# Reading a Two-Helix Binder on a Thymidylate Kinase-Like Protein

## The two chains and the site

The target is a thymidylate kinase-like protein from Shewanella; the sequence shown may be one domain of it. The binder is a small protein of 69 residues. Both chains are numbered from their first residue.

Target sequence: MLIALTGADGVGKSTVSKLLLQEVAHHGKRFKTLDRWNMLDTSLFPQSRFISAPLPEVKQCVAEMEGPSRFLFILWTIYGVLESYDPASPHITFIDSYWMKHAAAEVAYGLPEKFVLNIIELLPKPDLTILLDLSPELAYERKEKSGFADLNYYECGMDKTRSYNSFIQHQSKIRSQLLCWADSNKWHKIDTSRPVEEVAAAVSGLAIEHFFDTKSH

Starting binder: DDDDDDDDDDEEEIKTLKFLLKTLERIYKRMKERHEKGEVSDEDFKEFAEFVEELIEDIKELMEKRKKK

Computed backbone of the complex, before any changes:
Amino acid sequence: MLIALTGADGVGKSTVSKLLLQEVAHHGKRFKTLDRWNMLDTSLFPQSRFISAPLPEVKQCVAEMEGPSRFLFILWTIYGVLESYDPASPHITFIDSYWMKHAAAEVAYGLPEKFVLNIIELLPKPDLTILLDLSPELAYERKEKSGFADLNYYECGMDKTRSYNSFIQHQSKIRSQLLCWADSNKWHKIDTSRPVEEVAAAVSGLAIEHFFDTKSH
Amino acid sequence: DDDDDDDDDDEEEIKTLKFLLKTLERIYKRMKERHEKGEVSDEDFKEFAEFVEELIEDIKELMEKRKKK
């Protein structure tokens, strides 16, 4: 079973991902994770050995690419790690962000929605898509309270002044696009203004219930 | 002088793992009741029970590891 866990920047996905996707999956045998950056691990994917830069430099270079090139590189990493996915396995496999957040960001940067949706059409459809949702204002409040009010310009729509207003405008475009796709495709939405323990348990509960409801078929 | 924040992070993780265990126990109970009503086959219930019991064990082991830090 493939589950996409997606959401805009600052919605609390990293905390849920750390607990569920990294620690529980790494320790146990029933949850698995796919991280697209593992495509650059040459012990797992020897074909990536033509990339020699450290991962932080690769991330920065990708962020500096123009829209179609950036999106195609991201999709290359996603398609690459999906080659290790076995849909017949007895696991619940989470993929972090998948195409949805990145596609919404590219539309917000100015790529036509039809173009972006056509490129992703060959990607496997997740058995379940979970959208973690939070208003950009609350997401900014969380960053400010944690002492991380230093915004990246990518989070601000490539605005190098990294203002509060550019953050709100950019993240609102991403959120609106994700909500539109969620409504059209009947994704499960989870409000992350809830306590993190409730969000993590809701994600896990949906995954397990969906996995065994489809087997009851 | 650092780090009441580190203790808070560990406490929040344990709280989250405890809440997850409670959720898994509720899901297990519901499926057991469906099985007793004949809504789930013996084979399907056995597979479900193995899955959830193993996941519960994994989480309990994580909680013990966290407490030793």

No laboratory measurements lie behind this text: the structures and the binding outcomes are all computed predictions.

The binder starts with an acidic loop, followed by two helices that lie against the target. In the middle of the site, the binder's Phe51 packs on target residues Arg30, Phe31, Ile92, Phe211 and Phe212, with binder Leu55 beside it on Phe31. Helix 1 runs past target Leu19, Glu197, Ala201 and Gly205. Around these greasy contacts is a charged rim: binder Glu13 pairs with target Lys18, Lys15 with Glu197, Glu47 with Lys215, Glu54 with Arg30, and Arg66 with Glu23. Near target His27, binder residues Asp58, Glu61 and Leu62 close the edge.

Each step below makes one or more replacements in the working design, which is the best version so far. Before reading each answer, try to predict it from the contacts.

## The charged rim and the aromatic centre

Consider first two replacements made together, R30Y and E54R. Binder Arg30, on helix 1, forms a salt bridge with target Glu209. Binder Glu54, on helix 2, packs on target Lys29 and Arg30 and pairs with Arg30. What happens when one charge is removed and the other reversed?

The pair is predicted to impair binding severely, so the working design stays as it is. The model gives no reliable placement for the new side chains. A likely factor is that Arg54 would bring positive charge to a patch that already holds Lys29 and Arg30.

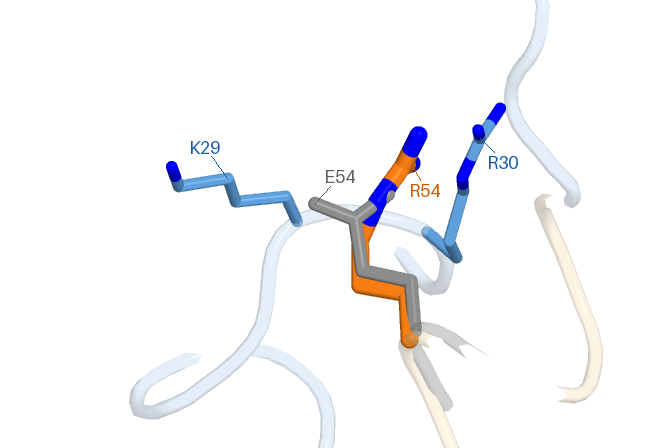
Close-up of E54R laid onto the earlier design's pose, with the old side chain gray, the new one orange, and target residues Lys29 and Arg30 blue. These views use one predicted model apiece and draw its polar contacts as dashes; the text goes by what most predictions agree on, which may be fewer bonds.

The next step combines E13A, F51L and R66E. Glu13 pairs with target Lys18, although it also sits near the like-charged Glu23. Phe51 fills the aromatic centre, and Arg66 pairs with target Glu23. Can the interface absorb all three?

The modelled interaction gets much weaker, and the working design is kept. No dependable new contacts can be read. Losing an aromatic ring among target phenylalanines and placing Glu66 near Glu23 both look unfavourable, but the step cannot separate them.

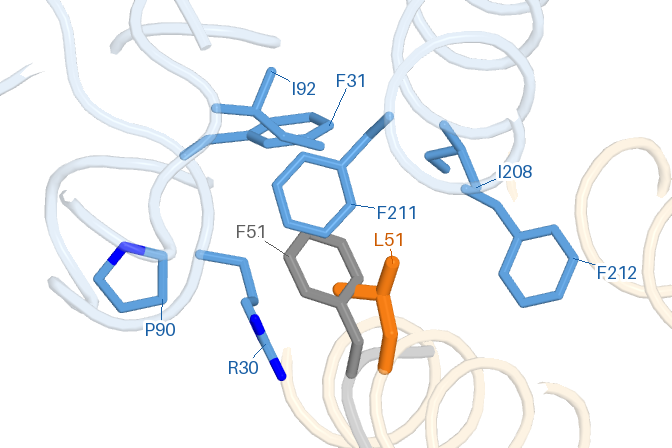
Close-up of F51L with target residues including Arg30, Phe31, Ile92, Phe211 and Phe212.

Now take R34N, E47D and L55F. Arg34 forms a salt bridge with target Asp213, Glu47 forms one with target Lys215, and Leu55 packs on target Phe31. Would a ring at position 55 make up for shorter or uncharged side chains at the rim?

It does not, according to the prediction: the variant ranks worse, and the working design is unchanged. The new arrangement is too uncertain to interpret. One plausible cost is the charge lost at position 34, but any of the three could be responsible.

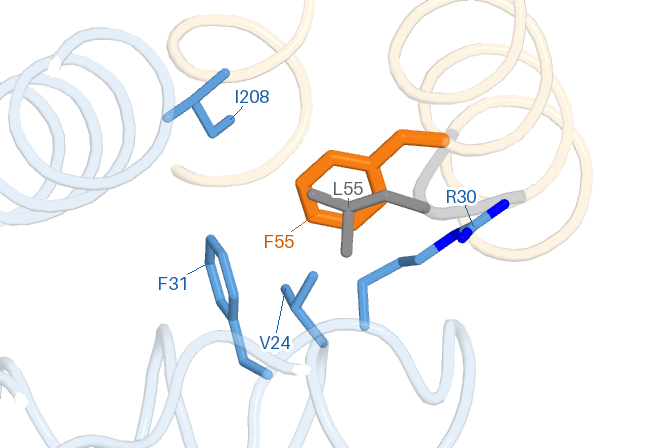
Close-up of L55F with target residues Val24, Arg30, Phe31 and Ile208.

## The Lys18 corner and the His27 edge

A subtler pair is E13Q with E50D. Glu13 holds its salt bridge to target Lys18, while Glu50 has only slight contact with target Arg30. Glutamine is almost the same size as glutamate but carries no charge. Is the size enough?

The replacements are predicted to weaken binding, and neither is carried forward. Where the new side chains settle is unclear. Since Gln13 cannot form a salt bridge with Lys18, the lost charge is a reasonable suspect, though E50D came with it.

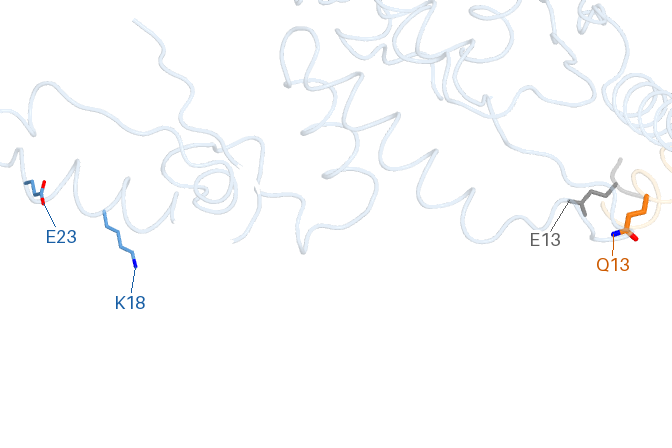
Close-up of E13Q beside target residues Lys18 and Glu23.

E47D comes up again, now with D58T. Glu47 pairs with target Lys215. Asp58 packs on target His27 and Gly28; its backbone hydrogen-bonds to His27, and its side chain hydrogen-bonds to the backbone of Lys29. Could threonine, also small and polar, stand in for aspartate?

This pair is expected to reduce affinity by a large margin, so the working design keeps Glu47 and Asp58. The prediction offers no firm picture of the replacements. Threonine lacks aspartate's negative charge, which may matter beside Lys29, but the shortened side chain at 47 may share the blame.

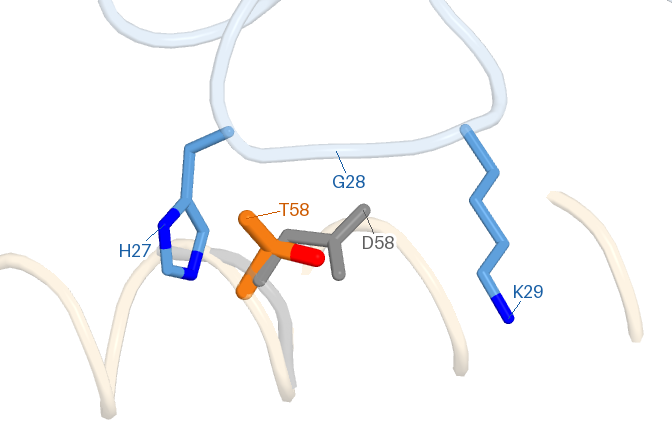
Close-up of D58T laid onto the earlier design's pose, with target residues His27, Gly28 and Lys29.

Next come L24V and E61A. Leu24 only grazes target Ile208, whereas Glu61 packs on target His27 and hydrogen-bonds to it. Which matters more, a slightly smaller greasy residue or a missing polar one?

Together they make the modelled interaction weaker, and the working design remains in place. The new contacts cannot be trusted. Alanine cannot make the side-chain hydrogen bond that Glu61 offers His27, so that loss is the likelier cause, though not an isolated one.

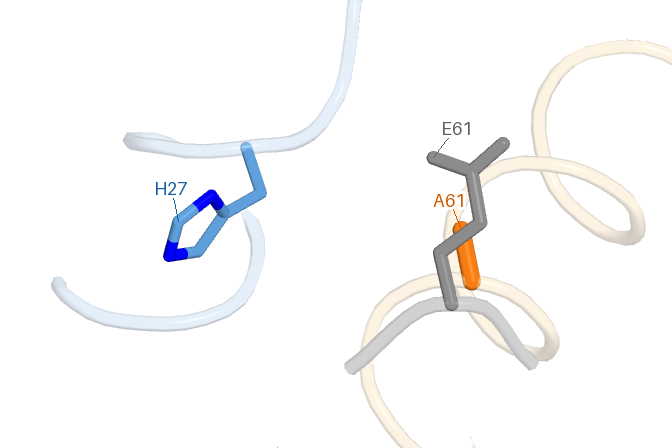
Close-up of E61A with target residue His27.

## Small target residues and the helix 1 face

D3T and T23I are tried together. Asp3, in the loop, has no steady contact with the target. Thr23 packs on target Ala201. Does a bigger, greasier side chain gain more grip on an alanine?

The variant ranks far worse, and Asp3 and Thr23 stay. Its binding pose is not well defined. Because residue 3 was not touching the target, suspicion falls on isoleucine, whose extra bulk may not fit there.

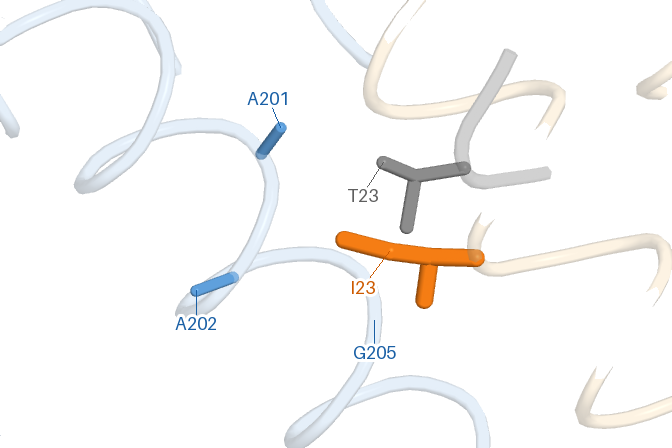
Close-up of T23I with target residues Ala201, Ala202 and Gly205.

The following step joins E13D to L55M. Glu13 has its salt bridge with Lys18, and Leu55 packs on Phe31. One replacement keeps the charge but shortens the side chain; the other exchanges one flexible greasy residue for another. Do such mild changes register?

Hardly: predicted binding is about the same, and the working design is retained. Asp13 now only brushes target Leu19 and Gln22, with no salt bridge to Lys18. Met55 packs on Phe31 and Ile208, while Phe51 gains Ile208 but loses Phe31. Gains and losses may roughly cancel.

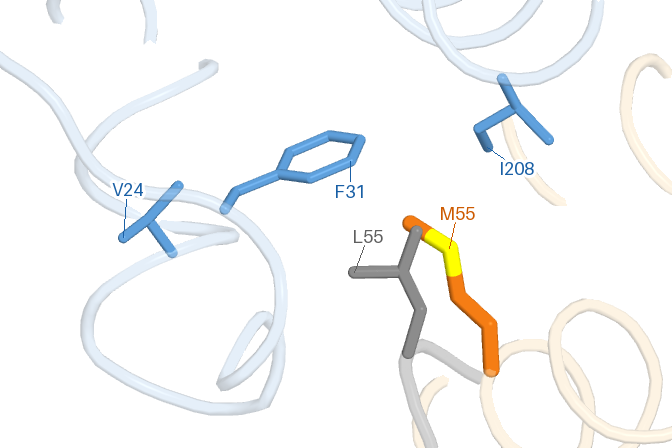
Close-up of L55M with target residues Val24, Phe31 and Ile208.

I27L and R34I then change two helix 1 positions. Ile27 packs on target Gly205, and Arg34 pairs with target Asp213. Is it helpful to reshape one greasy side chain and make the other greasy too?

The change is predicted to impair binding badly; both original residues are kept. No settled contacts emerge for the new ones. Isoleucine at 34 cannot pair with an acid, which may contribute, but the effect of leucine at 27 remains unresolved.

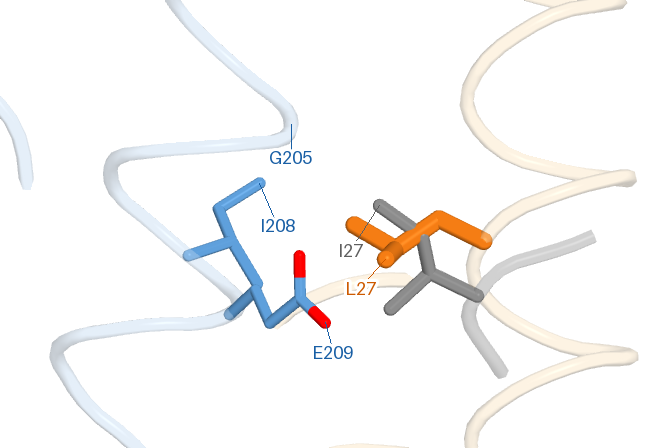
Close-up of I27L with target residues Gly205, Ile208 and Glu209.

## Around Gly205, Arg30 and Leu19

Three trims come next: I27V, E54D and D58G. Ile27 packs on Gly205, Glu54 pairs with Arg30 and packs on Lys29 and Arg30, and Asp58 makes its contacts along His27, Gly28 and Lys29. How much side chain can be shaved away?

The trimmed version is expected to reduce affinity, and the working design is not altered. Its new contacts are left undefined. Glycine removes the whole Asp58 side chain, including its hydrogen bond to the backbone of Lys29, so it is a good candidate, but not a proven one.

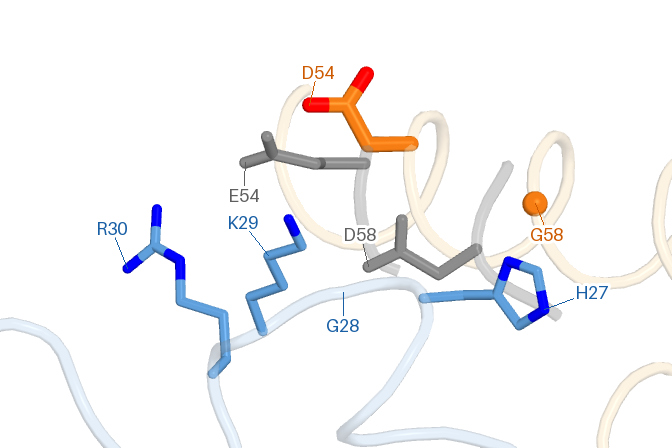
Close-up of D58G and E54D with target residues His27, Gly28, Lys29 and Arg30.

E54D returns, this time with L17F. Leu17 packs on target Leu19; Glu54 still pairs with Arg30. Does the shorter acid fare differently in this company?

It does: this pair is predicted to strengthen binding, and both replacements are carried forward. Asp54 keeps the salt bridge and packing with Arg30 but no longer packs on Lys29. Phe17 makes only light contact with target Leu19, Glu23 and Val24. These contacts do not explain the gain.

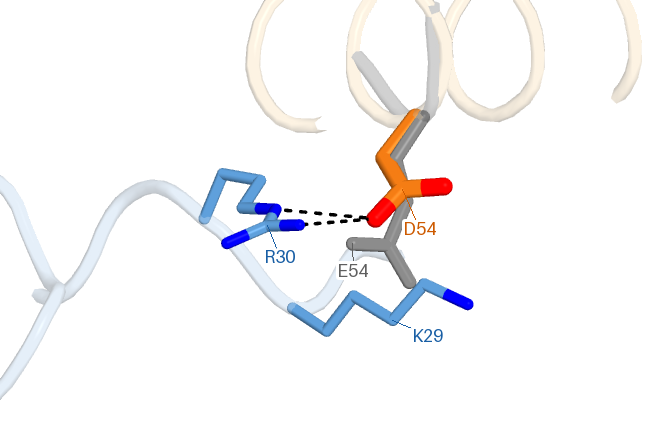
Close-up of E54D with target residues Lys29 and Arg30.

From this new working design, T16A and L20F are tried. Thr16 packs on target Leu19 and Glu197, while Leu20 lightly touches Ala201 and Ser204. Can the helix lose bulk at one position and add a ring at the next turn?

The modelled interaction gets far weaker, and Thr16 and Leu20 remain. The predicted placement is not firm enough to list new contacts. Phenylalanine may be too large beside small residues such as Ala201 and Ser204, though T16A could also contribute.

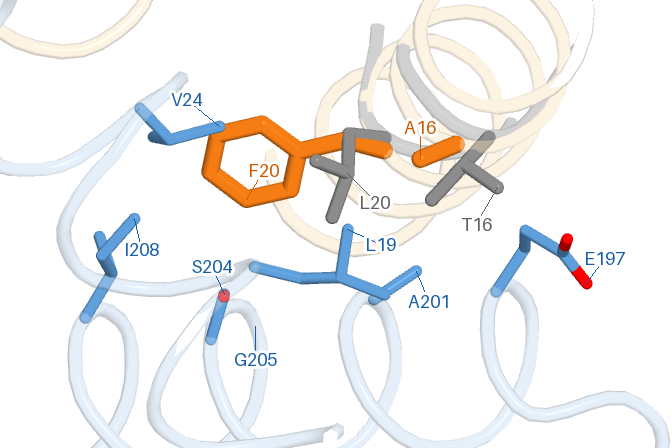
Close-up of L20F and T16A with target residues including Leu19, Glu197, Ala201 and Ser204.

## The Phe212 end and neighbouring positions

E47M and F48I both affect the start of helix 2. Glu47 pairs with target Lys215, and Phe48 packs on target Phe212. Could two greasy, non-aromatic side chains hold this end?

The prediction says they would weaken binding greatly, so neither is adopted. How they would sit is uncertain. Methionine cannot pair with Lys215 and isoleucine brings no ring to Phe212; either loss could matter.

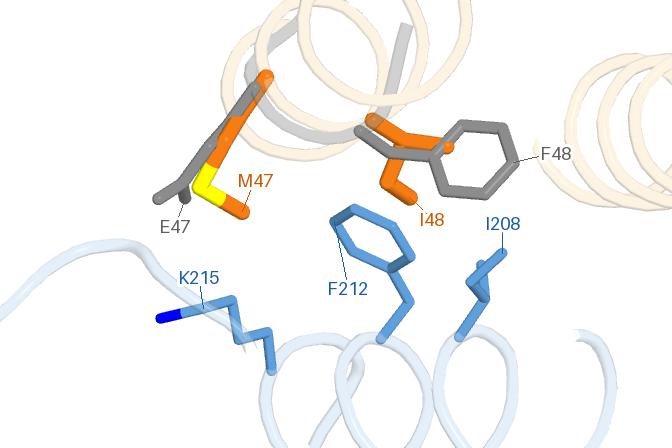
Close-up of E47M and F48I with target residues Ile208, Phe212 and Lys215.

Now D7L, I27Q and R66K are made together. Asp7 lies in the loop without steady target contact. Ile27 packs on Gly205, and Arg66 pairs with Glu23. Is it wise to put a polar side chain where a greasy one was?

Here the variant ranks far better, and all three replacements enter the working design. The side chain of Gln27 hydrogen-bonds to the backbone of Gly205, Lys66 keeps the salt bridge with Glu23, and Leu7 still touches nothing steadily. Elsewhere, Arg30 and Arg34 lose their salt bridges to Glu209 and Asp213. The new hydrogen bond is a plausible source of the gain, but the three changes are not separated.

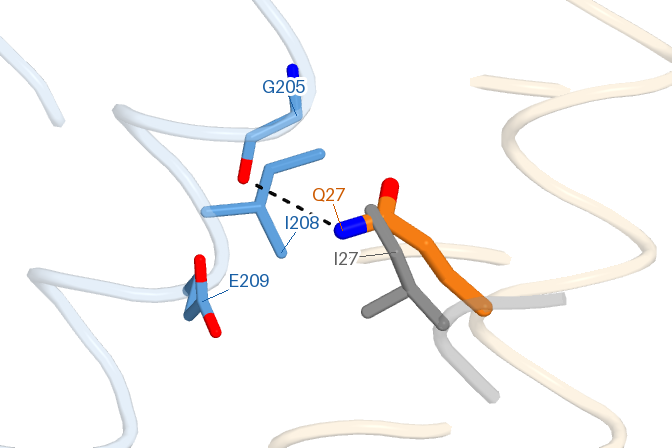
Close-up of I27Q with target residues Gly205, Ile208 and Glu209.

T23I is tested on this updated background, with K65E as its partner. Thr23 packs on Ala201, and Lys65 hydrogen-bonds to His27. Does the changed neighbourhood welcome isoleucine?

No: the pair is predicted to impair binding severely, and the working design stands. The new contacts are again unresolved. Added bulk against Ala201 remains a reasonable suspicion, while the charge reversal at 65 may add to the harm.

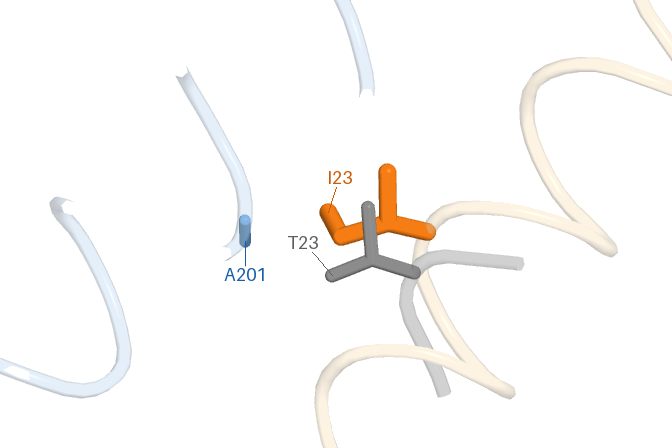
Close-up of T23I with target residue Ala201.

## The acidic loop and Lys18

D1T and D2F alter the very start of the binder. Asp1 forms a salt bridge with target Arg36 and a hydrogen bond with Trp37; Asp2 slightly touches Asp9, Lys13 and Lys101. Are these loop contacts worth as much as those on the helices?

Seemingly not, as predicted affinity is essentially unchanged. The working design keeps both aspartates. Thr1 and Phe2 make no steady contact with the target, which suggests that the lost loop contacts add little overall.

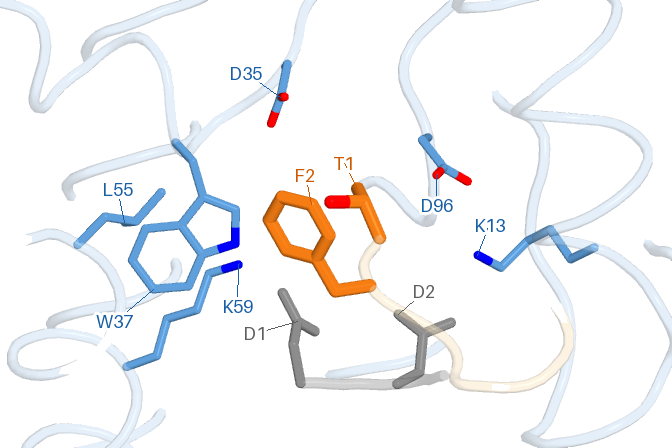
Close-up of D2F and D1T, with the old binder laid onto the new pose and target residues including Lys13, Asp35 and Trp37.

E13Q and E50D are now paired on the improved background. Glu13 bridges to Lys18, packs on Leu19 and lies near like-charged Glu23; Glu50 barely reaches Arg30. Does glutamine do better by easing the repulsion from Glu23?

The pair ranks far worse, and the working design is kept. Gln13 still packs on Leu19 but has no salt bridge to Lys18, while Asp50 touches Arg30 as lightly as before. Leu55 also loses its packing on Arg30 and Ile208. The missing charge at 13 is a likely contributor, not a proven sole cause.

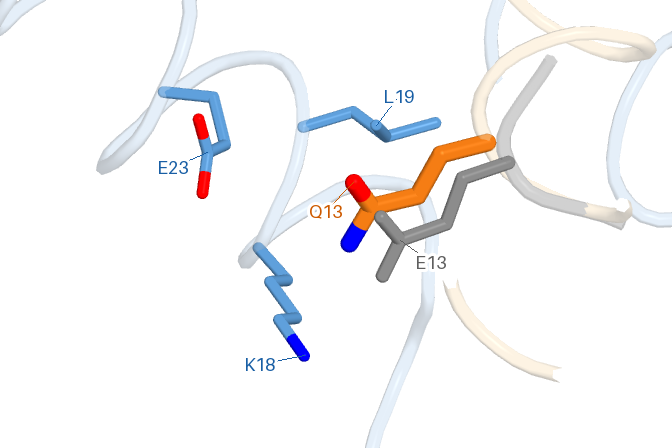
Close-up of E13Q with target residues Lys18, Leu19 and Glu23.

The best design overall is therefore the one reached with D7L, I27Q and R66K, built on L17F and E54D. It is predicted to bind far better than the starting binder.

Final binder: DDDDDDLDDDEEEIKTFKFLLKTLERQYKRMKERHEKGEVSDEDFKEFAEFVEDLIEDIKELMEKKKKK

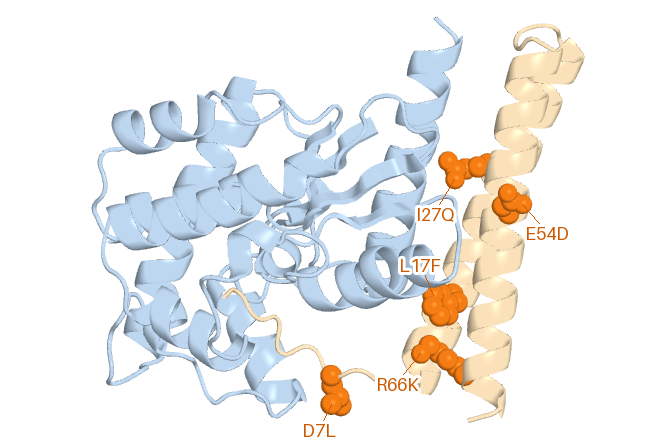
The whole final complex, with the target pale blue, the binder pale orange, and side chains that differ from the start shown as orange spheres.

## What this target wants from a binder

The predictions favor a greasy, aromatic centre with matched charges around it. Keep Phe51 against target Phe31, Ile92, Phe211 and Phe212, and Phe48 against Phe212; the smaller greasy replacements there lose, though always in company. At position 55, leucine works and methionine seems tolerable, while phenylalanine appears only in a losing combination.

On the rim, position 13 should stay acidic. Aspartate costs little even without the modelled salt bridge to Lys18, whereas uncharged replacements appear only in weaker variants. Keep Glu47 near Lys215, an acid at 54 near Arg30, and a positive residue at 66 near Glu23. Avoid bringing like charge to these spots.

Helix 1 needs restraint beside small target residues. Retain Thr23 near Ala201, and be wary of added bulk at position 20. At 27, glutamine suits Gly205 in the best design, while leucine and valine occur only in losing sets. Phenylalanine at 17 belongs to a winning pair, but its own share is unknown.

Near His27, Asp58 and Glu61 are worth keeping. The loop matters less: losing the contacts of Asp1 and Asp2 changes little. Nor is every salt bridge essential, since the best design does without those of Arg30 and Arg34, although replacing those arginines has not been shown to be safe.